Antibody Fv against a bacterial isomerase: design review

The target is 5-carboxymethyl-2-hydroxymuconate Delta-isomerase from Pseudoalteromonas, an enzyme from the bacterial breakdown of aromatic compounds. The sequence may be one domain of it.

Target: MPHFILEHSANLPIETEALVSQVQQFACACGLFDPTSVKTRAVAFEHFQLGDGKQGFIHLQIHMMAGRTLEQKQMLTEGALKLLLAKVGEHFALSVHCYDLLSDIYRKN

The site is mostly helical. One stretch runs from S21 to C30 and includes Q22, Q25, F26, C28 and A29; G31 and L32 follow in a loop. A second runs from E71 to K87 and includes Q72, Q74, M75, E78, G79, K82, L83 and A86. It therefore offers greasy patches (F26, L32, M75, L83) beside charged side chains of both signs (E71 and E78, K82 and K87).

The binder is an antibody Fv. Its residues carry the prefix H: or L: for the heavy or light chain, and residues without a prefix belong to the target. Numbering runs sequentially along each chain.

Starting design: VH: QVQLVESGAEVKKPGSSVKVSCKASGGTFSRLNFSWVRQAPGRGLEWMGRFLTLQGKANYAQNFPGRVTITADKSTSTVYMELRSLTSDDTAVYYCARLDLVIGIDVWGQGTMVTVSS VL: AIRMTQSPSTLSASVGDRVTITCRASQTINSWLAWYQQKPGKAPKLLIYDASKLESGVPSRFSGSGSGTEFTLTISSLQPDDFATYYCQQQYNPTELTFGQGTRLEIK

Structure prediction before any mutation:
């Protein structure tokens, strides 16, 4: 059931659909999730400003059910960051964070 | 740097099993993931399976239905591959390797020759 | 399983030549393709990942290109150390990795 949400500047040097596909494949490969439950999407920001002078940005949010260890979460976010760096390079500001969802207040069909 | 050292060569009879060990050093064992790859003499590379150490989870190639088990022992920083029901077609060099989920198979052991003969 | 087919099976070339090895996947694998070099009696060595990214320490005369189903490995100026067998590998299916059958690059 994890949601992988890419927020990014509209100036990426790669097709956004390809980036979404790559993130989906990584999520399926890492062994933390049922591959059939992974949902990946992106939203582009046409207007942005960055304090560090970077060319653009990608911020990946990962929302997942609680129960993974801190070490598993660290490998997830570090691996995803490594993937993003390989795709757009060091001139983009890149960040990844994951968030635990509480099963008692999560609903889906 | 991560280094992978495999157990020594083995000679086995058809119908038996073999268990190859791979000792990892130069990193945090729980952060390493592994693949096993074999190569018959004069032949190409054949992927056998992977082990995701933090998850304690393995996946196996469909060419080895029910014959391969990959396990790990964190206390000795060692990963194992067991191949059961050996035939002469299983004569090969068996490589353990580090699996990086972004880069791929980037660090290789020296290989273990397993010979299956009657 | 995703089949990976390399061509040619054997390639003869001279030092200084530009050589190209092709790898075809039986379905799209996007850019999730790696290239390996193997010399006799040695373990394989990773050259290229993600279709075109050079692994650390690999000489810049090696390059990779392609996406989807068609991929190439190019050596721009062949050196004596480059005579080896080359394998492609898809990483698109993370639980069923597959290698091409190999291309043996021989000295002419």

All structures and outcomes here are computed from models and interface scores; none is measured. Each design is compared with the reference, the best design so far, which at first is the starting design.

1. This design makes three heavy-chain changes: R50E and L54T in CDR-H2, and V102I in CDR-H3. In the reference, H:R50 hydrogen-bonds to the backbone of A29, H:L54 rests against E71, Q72 and M75, and H:V102 sits against F26, K82 and L83. The new design is much less likely to bind, by the model, and the reference stands. The model finds no reliable placement for it, so there are no new contacts to read. Reversing the charge at H:50 is a plausible cause, but the three changes are not separated.

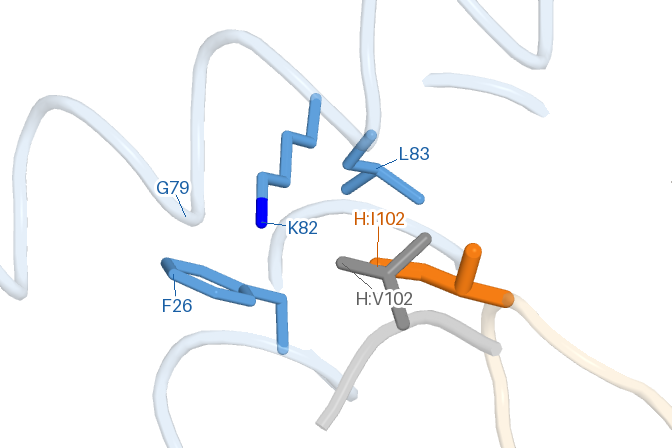
Close-up of H:V102I with target residues F26, G79, K82 and L83; the old side chain is gray, the new one orange and the target's residues blue. Here and below, any dashes link polar atoms that lie close in one sampled model; the text counts only contacts that most of the models share.

2. Two light-chain changes come together: K53N in CDR-L2 and P94Y in CDR-L3. L:K53 hydrogen-bonds to the backbone of A86 and lies against that residue, while L:P94 touches A29. The pair outperforms the reference in silico and becomes the new reference, carrying both changes forward. L:N53 now has only slight contact with A86, but L:Y94 covers C28 as well as A29, and H:Q55 gains contact with G31. The larger aromatic side chain at L:94 may help, though the pair is not split.

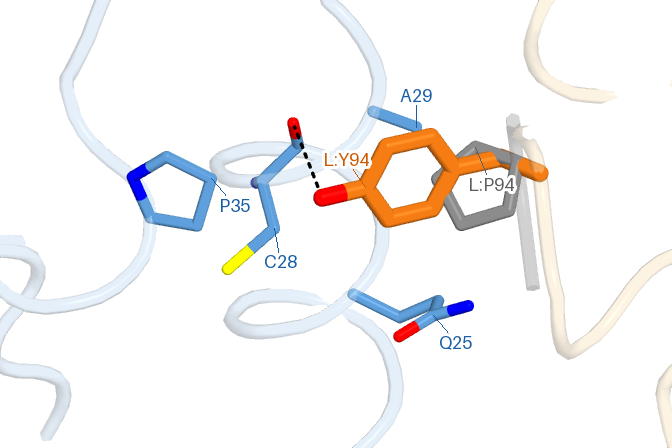
Close-up of L:P94Y with target residues Q25, C28, A29 and P35.

3. A single change, H:L101S, swaps a greasy CDR-H3 side chain for a small polar one. H:L101 contacts F26 and C30. By the model, the design is about as likely to bind as the reference, which stays. H:S101 keeps F26 but loses C30, and neighboring H:V102 lets go of F26. The lost contacts would suggest a penalty, so they do not explain the even result.

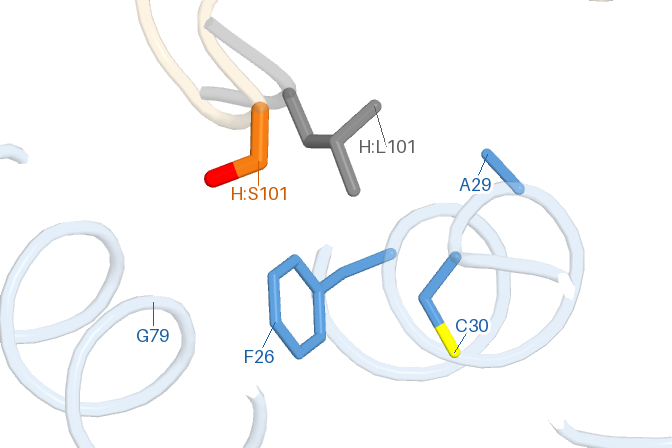
Close-up of H:L101S with target residues F26, A29, C30 and G79.

4. Here H:Q55L (CDR-H2), H:L101I (CDR-H3) and L:Y49D (framework) are combined. H:Q55 hydrogen-bonds to the backbone of C30 and touches G31 and L32; H:L101 contacts F26 and C30; L:Y49 only grazes A86. The design performs on a par with the reference in silico and is not carried forward. H:L55 loses the hydrogen bond but adds Q72 to its contacts, H:I101 keeps both of its partners, and L:D49 touches nothing steadily. Elsewhere, L:W32 gains S21 and the backbone of L:Q91 bonds to Q25, while H:V102 loses K82, L:N30 loses S21 and L:S31 loses Q22. Gains and losses may simply offset.

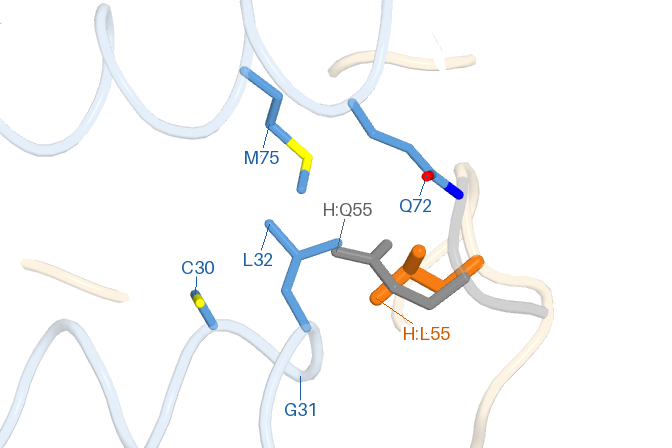
Close-up of H:Q55L with target residues C30, G31, L32, Q72 and M75.

5. The changes are H:I103S (CDR-H3), L:Y49W (framework) and L:Y94K (CDR-L3). H:I103 lies against K82, L:Y49 grazes A86, and L:Y94 covers C28 and A29. This design underperforms the reference in silico, so the reference stays. H:S103 hydrogen-bonds to K82 and L:W49 reaches both K82 and A86, yet L:K94 keeps only A29. Replacing an aromatic ring with a charged chain beside C28 and A29 may be part of the cost, but no change is isolated.

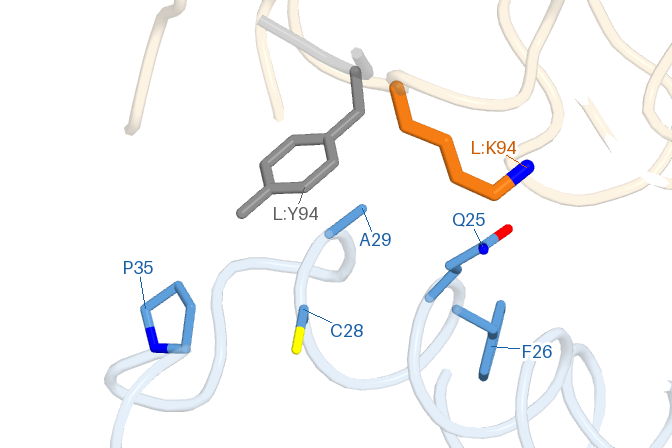
Close-up of L:Y94K with target residues Q25, F26, C28, A29 and P35.

6. H:S30T in CDR-H1 is paired with H:R50L in CDR-H2. H:S30 hydrogen-bonds to E71, and H:R50 to the backbone of A29. The pair is less likely to bind than the reference, by the model, and is dropped. H:T30 keeps its bond to E71, and H:R31 adds a salt bridge there, but H:L50 has no steady contact. Leucine's side chain cannot hydrogen-bond, so the lost hold on A29 is the likelier cause.

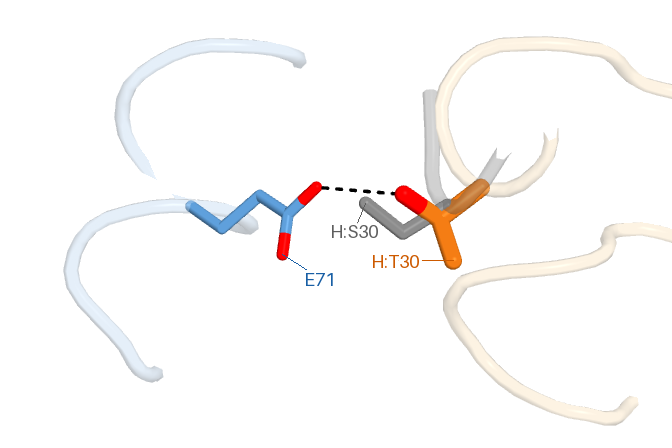
Close-up of H:S30T with target residue E71.

7. Three changes fall in the two CDR3 loops: H:D100N, L:Y92T and L:Y94W. H:D100 forms a salt bridge with K82, the backbone of L:Y92 hydrogen-bonds to Q25, and L:Y94 covers C28 and A29. The design falls far short of the reference in silico, and none of it is kept. H:N100 and L:T92 lose steady contact, L:W94 holds only A29, and L:N30 loses its bond to S21. Asparagine is neutral and cannot form the salt bridge with K82, which probably contributes, but the shares cannot be divided.

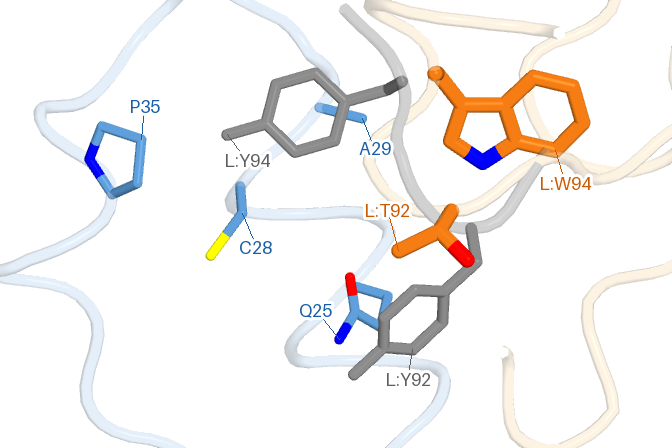
Close-up of L:Y94W and L:Y92T with target residues Q25, C28, A29 and P35.

8. One change is made, L:N30E in CDR-L1, where L:N30 hydrogen-bonds to S21. It outperforms the reference in silico and becomes the new reference. L:E30 bonds to both S21 and Q22, and L:N53 regains a hydrogen bond to the backbone of A86. Because the change stands alone, the predicted gain belongs to it; the longer side chain's added reach is a likely reason.

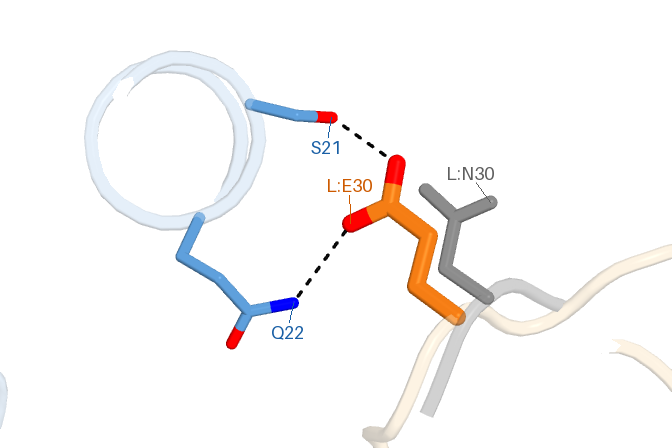
Close-up of L:N30E with target residues S21 and Q22.

9. H:L54Q (CDR-H2) is combined with L:Y94A (CDR-L3). H:L54 rests on E71, Q72 and M75; L:Y94 covers C28 and A29. The model gives no clear preference between this design and the reference, which stays. H:Q54 keeps E71 and M75, L:A94 keeps only A29, and H:R31 gains a salt bridge and further contact with E71. That gain may offset the trimmed contacts. The result also leaves open how much the ring at L:94 matters.

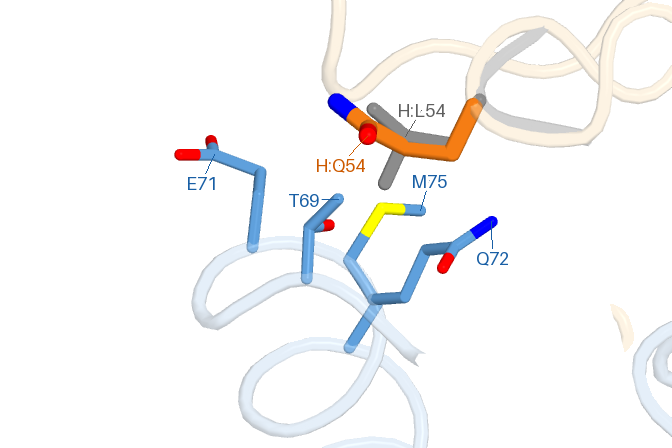
Close-up of H:L54Q with target residues T69, E71, Q72 and M75.

10. The changes are H:Q55E (CDR-H2), L:S31T (CDR-L1) and L:Q91L (CDR-L3). H:Q55 bonds to the backbone of C30 and touches G31 and L32, L:S31 hydrogen-bonds to Q22 and K87, and L:Q91 only brushes Q25. Together they are more likely to bind than the reference, by the model, and all three pass into the new reference. H:E55 gives up C30 and G31 but keeps L32 and hydrogen-bonds to Q72. L:T31 preserves both bonds, L:L91 has no steady contact, and H:L101 loses F26. The new bond to Q72 may help, but the credit is shared.

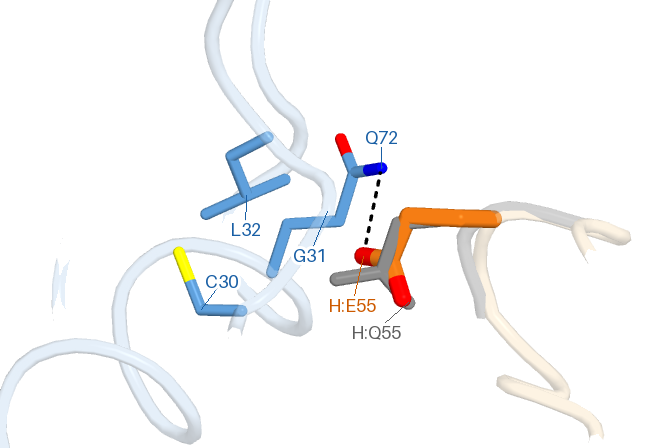
Close-up of H:Q55E with target residues C30, G31, L32 and Q72.

11. Three heavy-chain changes are tried: T28S (CDR-H1), L52H (CDR-H2) and V102I (CDR-H3). H:T28 grazes E71, H:L52 lightly touches A29, C30 and G31, and H:V102 sits against F26, K82 and L83. The design is far less likely to bind, by the model, and the reference stays. H:S28 and H:I102 keep the old contacts. H:H52 bonds to the backbone of C30, H:R31 gains a salt bridge with E71, H:L101 gains A29, and L:Y94 bonds to the backbone of C28. Against these gains, H:R50 loses its bond to A29, a possible but unproven reason for so large a drop.

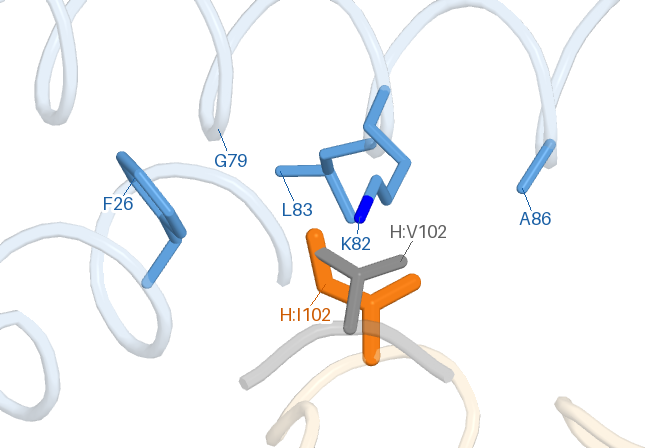
Close-up of H:V102I with target residues F26, G79, K82, L83 and A86.

12. Two CDR-H2 residues become phenylalanine: H:R50F and H:L52F. H:R50 bonds to the backbone of A29, and H:L52 lightly touches A29, C30 and G31. In silico, the pair underperforms the reference by a wide margin and is not kept. H:F52 contacts C30 and G31 more fully, H:R31 gains Q74 and H:L101 gains A29, but H:F50 finds no steady partner and H:K57 loses its bond to the backbone of G31. Phenylalanine's side chain cannot replace arginine's hydrogen bond, which likely matters.

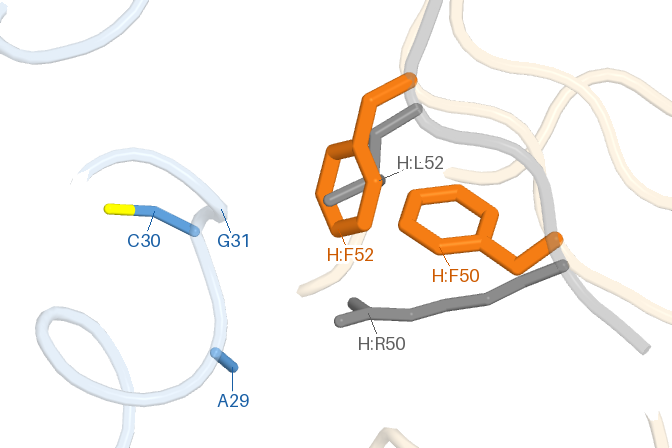
Close-up of H:L52F and H:R50F with target residues A29, C30 and G31.

13. This design joins H:R31K (CDR-H1), L:W32H (CDR-L1) and L:Y49L (framework). H:R31 contacts E71 and M75, bonds to Q74 and forms a salt bridge with E78. L:W32 spans Q22, Q25, F26 and L83, and L:Y49 grazes A86. The design is far less likely to bind, by the model, and the reference stands. H:K31 keeps only E78, L:H32 only Q25, and L:L49 nothing steady. H:L101 gains F26 and the backbone of L:L91 bonds to Q25, but L:T31 loses K87, L:N53 loses A86 and L:Y92 loses its side-chain contact with Q25. Histidine is smaller and more polar than tryptophan, a likely part of the loss.

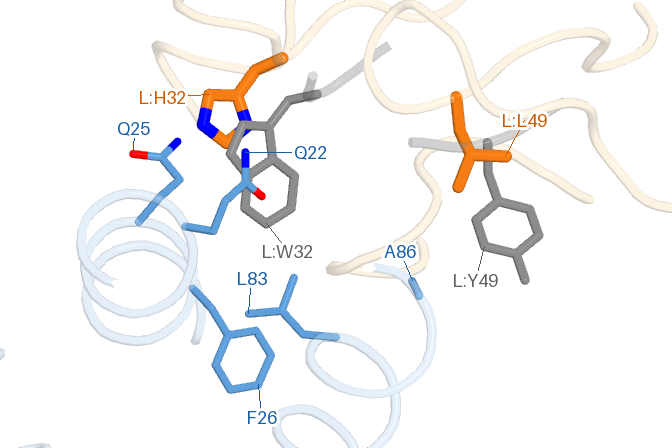
Close-up of L:W32H and L:Y49L with target residues Q22, Q25, F26, L83 and A86.

14. L:D50G (CDR-L2) is paired with L:Y94F (CDR-L3). L:D50 forms a salt bridge with K87, and L:Y94 covers C28 and A29. The design matches the reference in silico, without displacing it. L:G50 only grazes K87 and L:N53 loses its bond to A86, while L:F94 keeps both old contacts. Phenylalanine retains the aromatic ring, which may be why L:94 is undisturbed; why the lost salt bridge costs so little is not explained by the contacts.

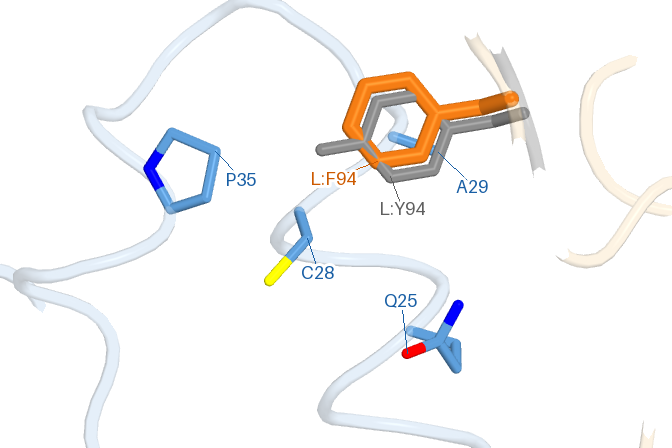
Close-up of L:Y94F with target residues Q25, C28, A29 and P35.

15. H:V102E, alone, puts an acid into CDR-H3 where H:V102 touches F26, K82 and L83. It underperforms the reference by a large margin in silico and is rejected. H:E102 keeps all three contacts and adds G79, so the number of neighbors is not the problem. A charged group against greasy F26 and L83 is the likely one, even with K82 nearby.

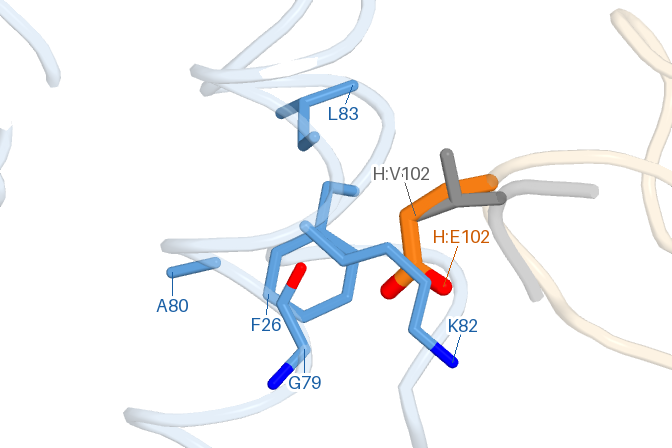
Close-up of H:V102E with target residues F26, G79, A80, K82 and L83.

16. H:R31K (CDR-H1) and H:R50N (CDR-H2) come together. H:R31 contacts E71 and M75, bonds to Q74 and forms a salt bridge with E78; H:R50 bonds to the backbone of A29. The pair is much less likely to bind, by the model, and the reference stays. H:K31 keeps only the bond to Q74 and H:N50 has no steady contact, though H:E55 gains G31. Asparagine is much shorter than arginine, so lost reach may explain H:50, but the two changes are not separated.

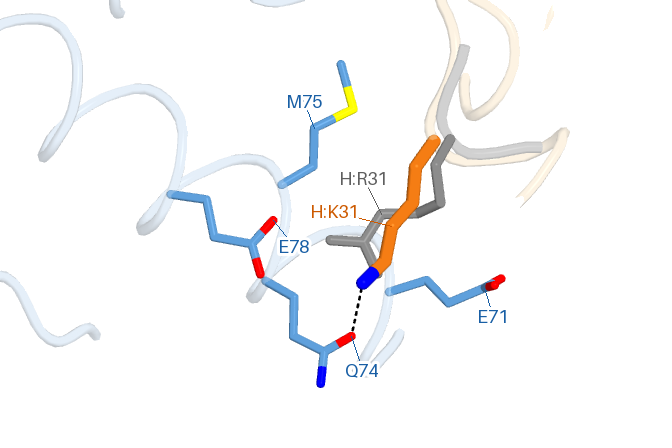
Close-up of H:R31K with target residues E71, Q74, M75 and E78.

17. The two CDR1 loops change at H:N33F and L:T31V. H:N33 grazes M75, and L:T31 hydrogen-bonds to Q22 and K87. This design is less likely to bind than the reference, by the model, and is dropped. H:F33 gains firm contact with M75 and H:L101 gains F26, but L:V31 only brushes its old partners. H:R31 also loses M75, H:D100 loses its side-by-side contact with K82, and L:W32 loses L83. Valine's side chain cannot hydrogen-bond, a likely cost at L:31.

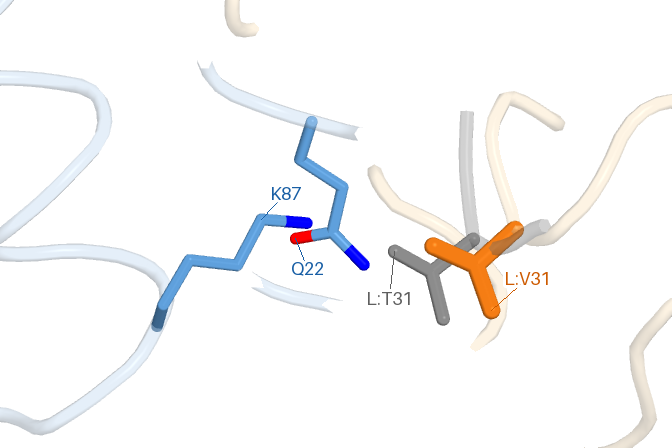
Close-up of L:T31V with target residues Q22 and K87.

18. H:N33L changes CDR-H1 alone, at a residue that grazes M75. The model rates it level with the reference, which is kept. H:L33 touches M75 just as lightly, H:L101 gains F26 and H:V102 loses K82. With so little contact at H:33, polarity there seems to matter little.

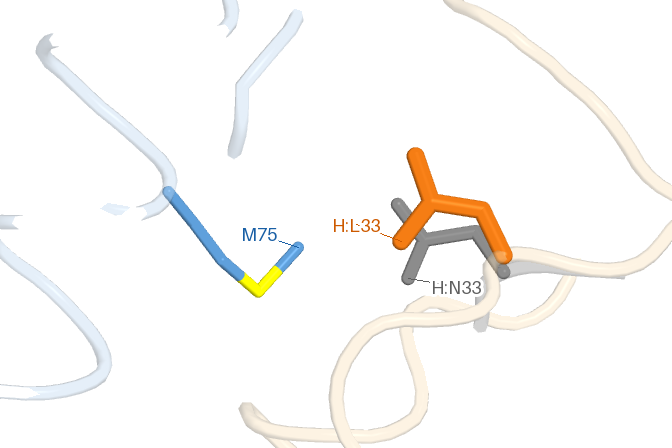
Close-up of H:N33L with target residue M75.

The overall best is the design from paragraph 10. It carries H:Q55E, L:N30E, L:S31T, L:K53N, L:Q91L and L:P94Y, and is far more likely to bind than the starting design, by the model.

Final design: VH: QVQLVESGAEVKKPGSSVKVSCKASGGTFSRLNFSWVRQAPGRGLEWMGRFLTLEGKANYAQNFPGRVTITADKSTSTVYMELRSLTSDDTAVYYCARLDLVIGIDVWGQGTMVTVSS VL: AIRMTQSPSTLSASVGDRVTITCRASQTIETWLAWYQQKPGKAPKLLIYDASNLESGVPSRFSGSGSGTEFTLTISSLQPDDFATYYCQQLYNYTELTFGQGTRLEIK

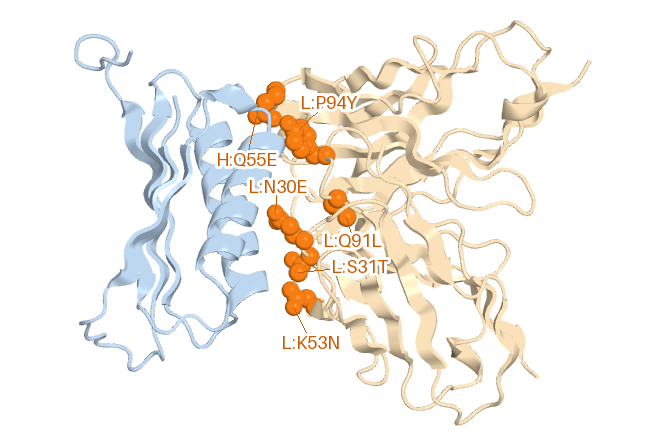
The whole final complex, with the target pale blue, the binder pale orange, and the side chains that differ from the start shown as orange spheres.

What this target wants from a binder

The predictions favor keeping arginine at H:50, where its side chain holds the backbone of A29. Glutamate, leucine, phenylalanine and asparagine all appear in weaker designs, though always beside other changes. Arginine also looks best at H:31, facing E71, Q74, M75 and E78; lysine appears only in two much weaker combinations.

H:102 needs a greasy side chain against F26 and L83. Glutamate there is the clearest thing to avoid, since it was tested alone; isoleucine keeps the contacts but remains unresolved. An acid at H:100 suits K82, and a broad aromatic at L:32 suits Q22, Q25, F26 and L83, though both lessons come from combined changes.

Along the light chain, glutamate at L:30 is favored on its own evidence. L:31 seems to want a small hydroxyl side chain, serine or threonine, for Q22 and K87. Glutamate at H:55 is promising beside Q72, but its share of the gain is unknown. At L:94, tyrosine is a sound choice, phenylalanine and alanine appear in designs that hold level, and lysine and tryptophan appear only in weaker ones.

H:33 and H:101 look tolerant: leucine at the first and serine at the second each leave the prediction about level. They are reasonable places to vary, while H:50, H:31 and H:102 are best left alone.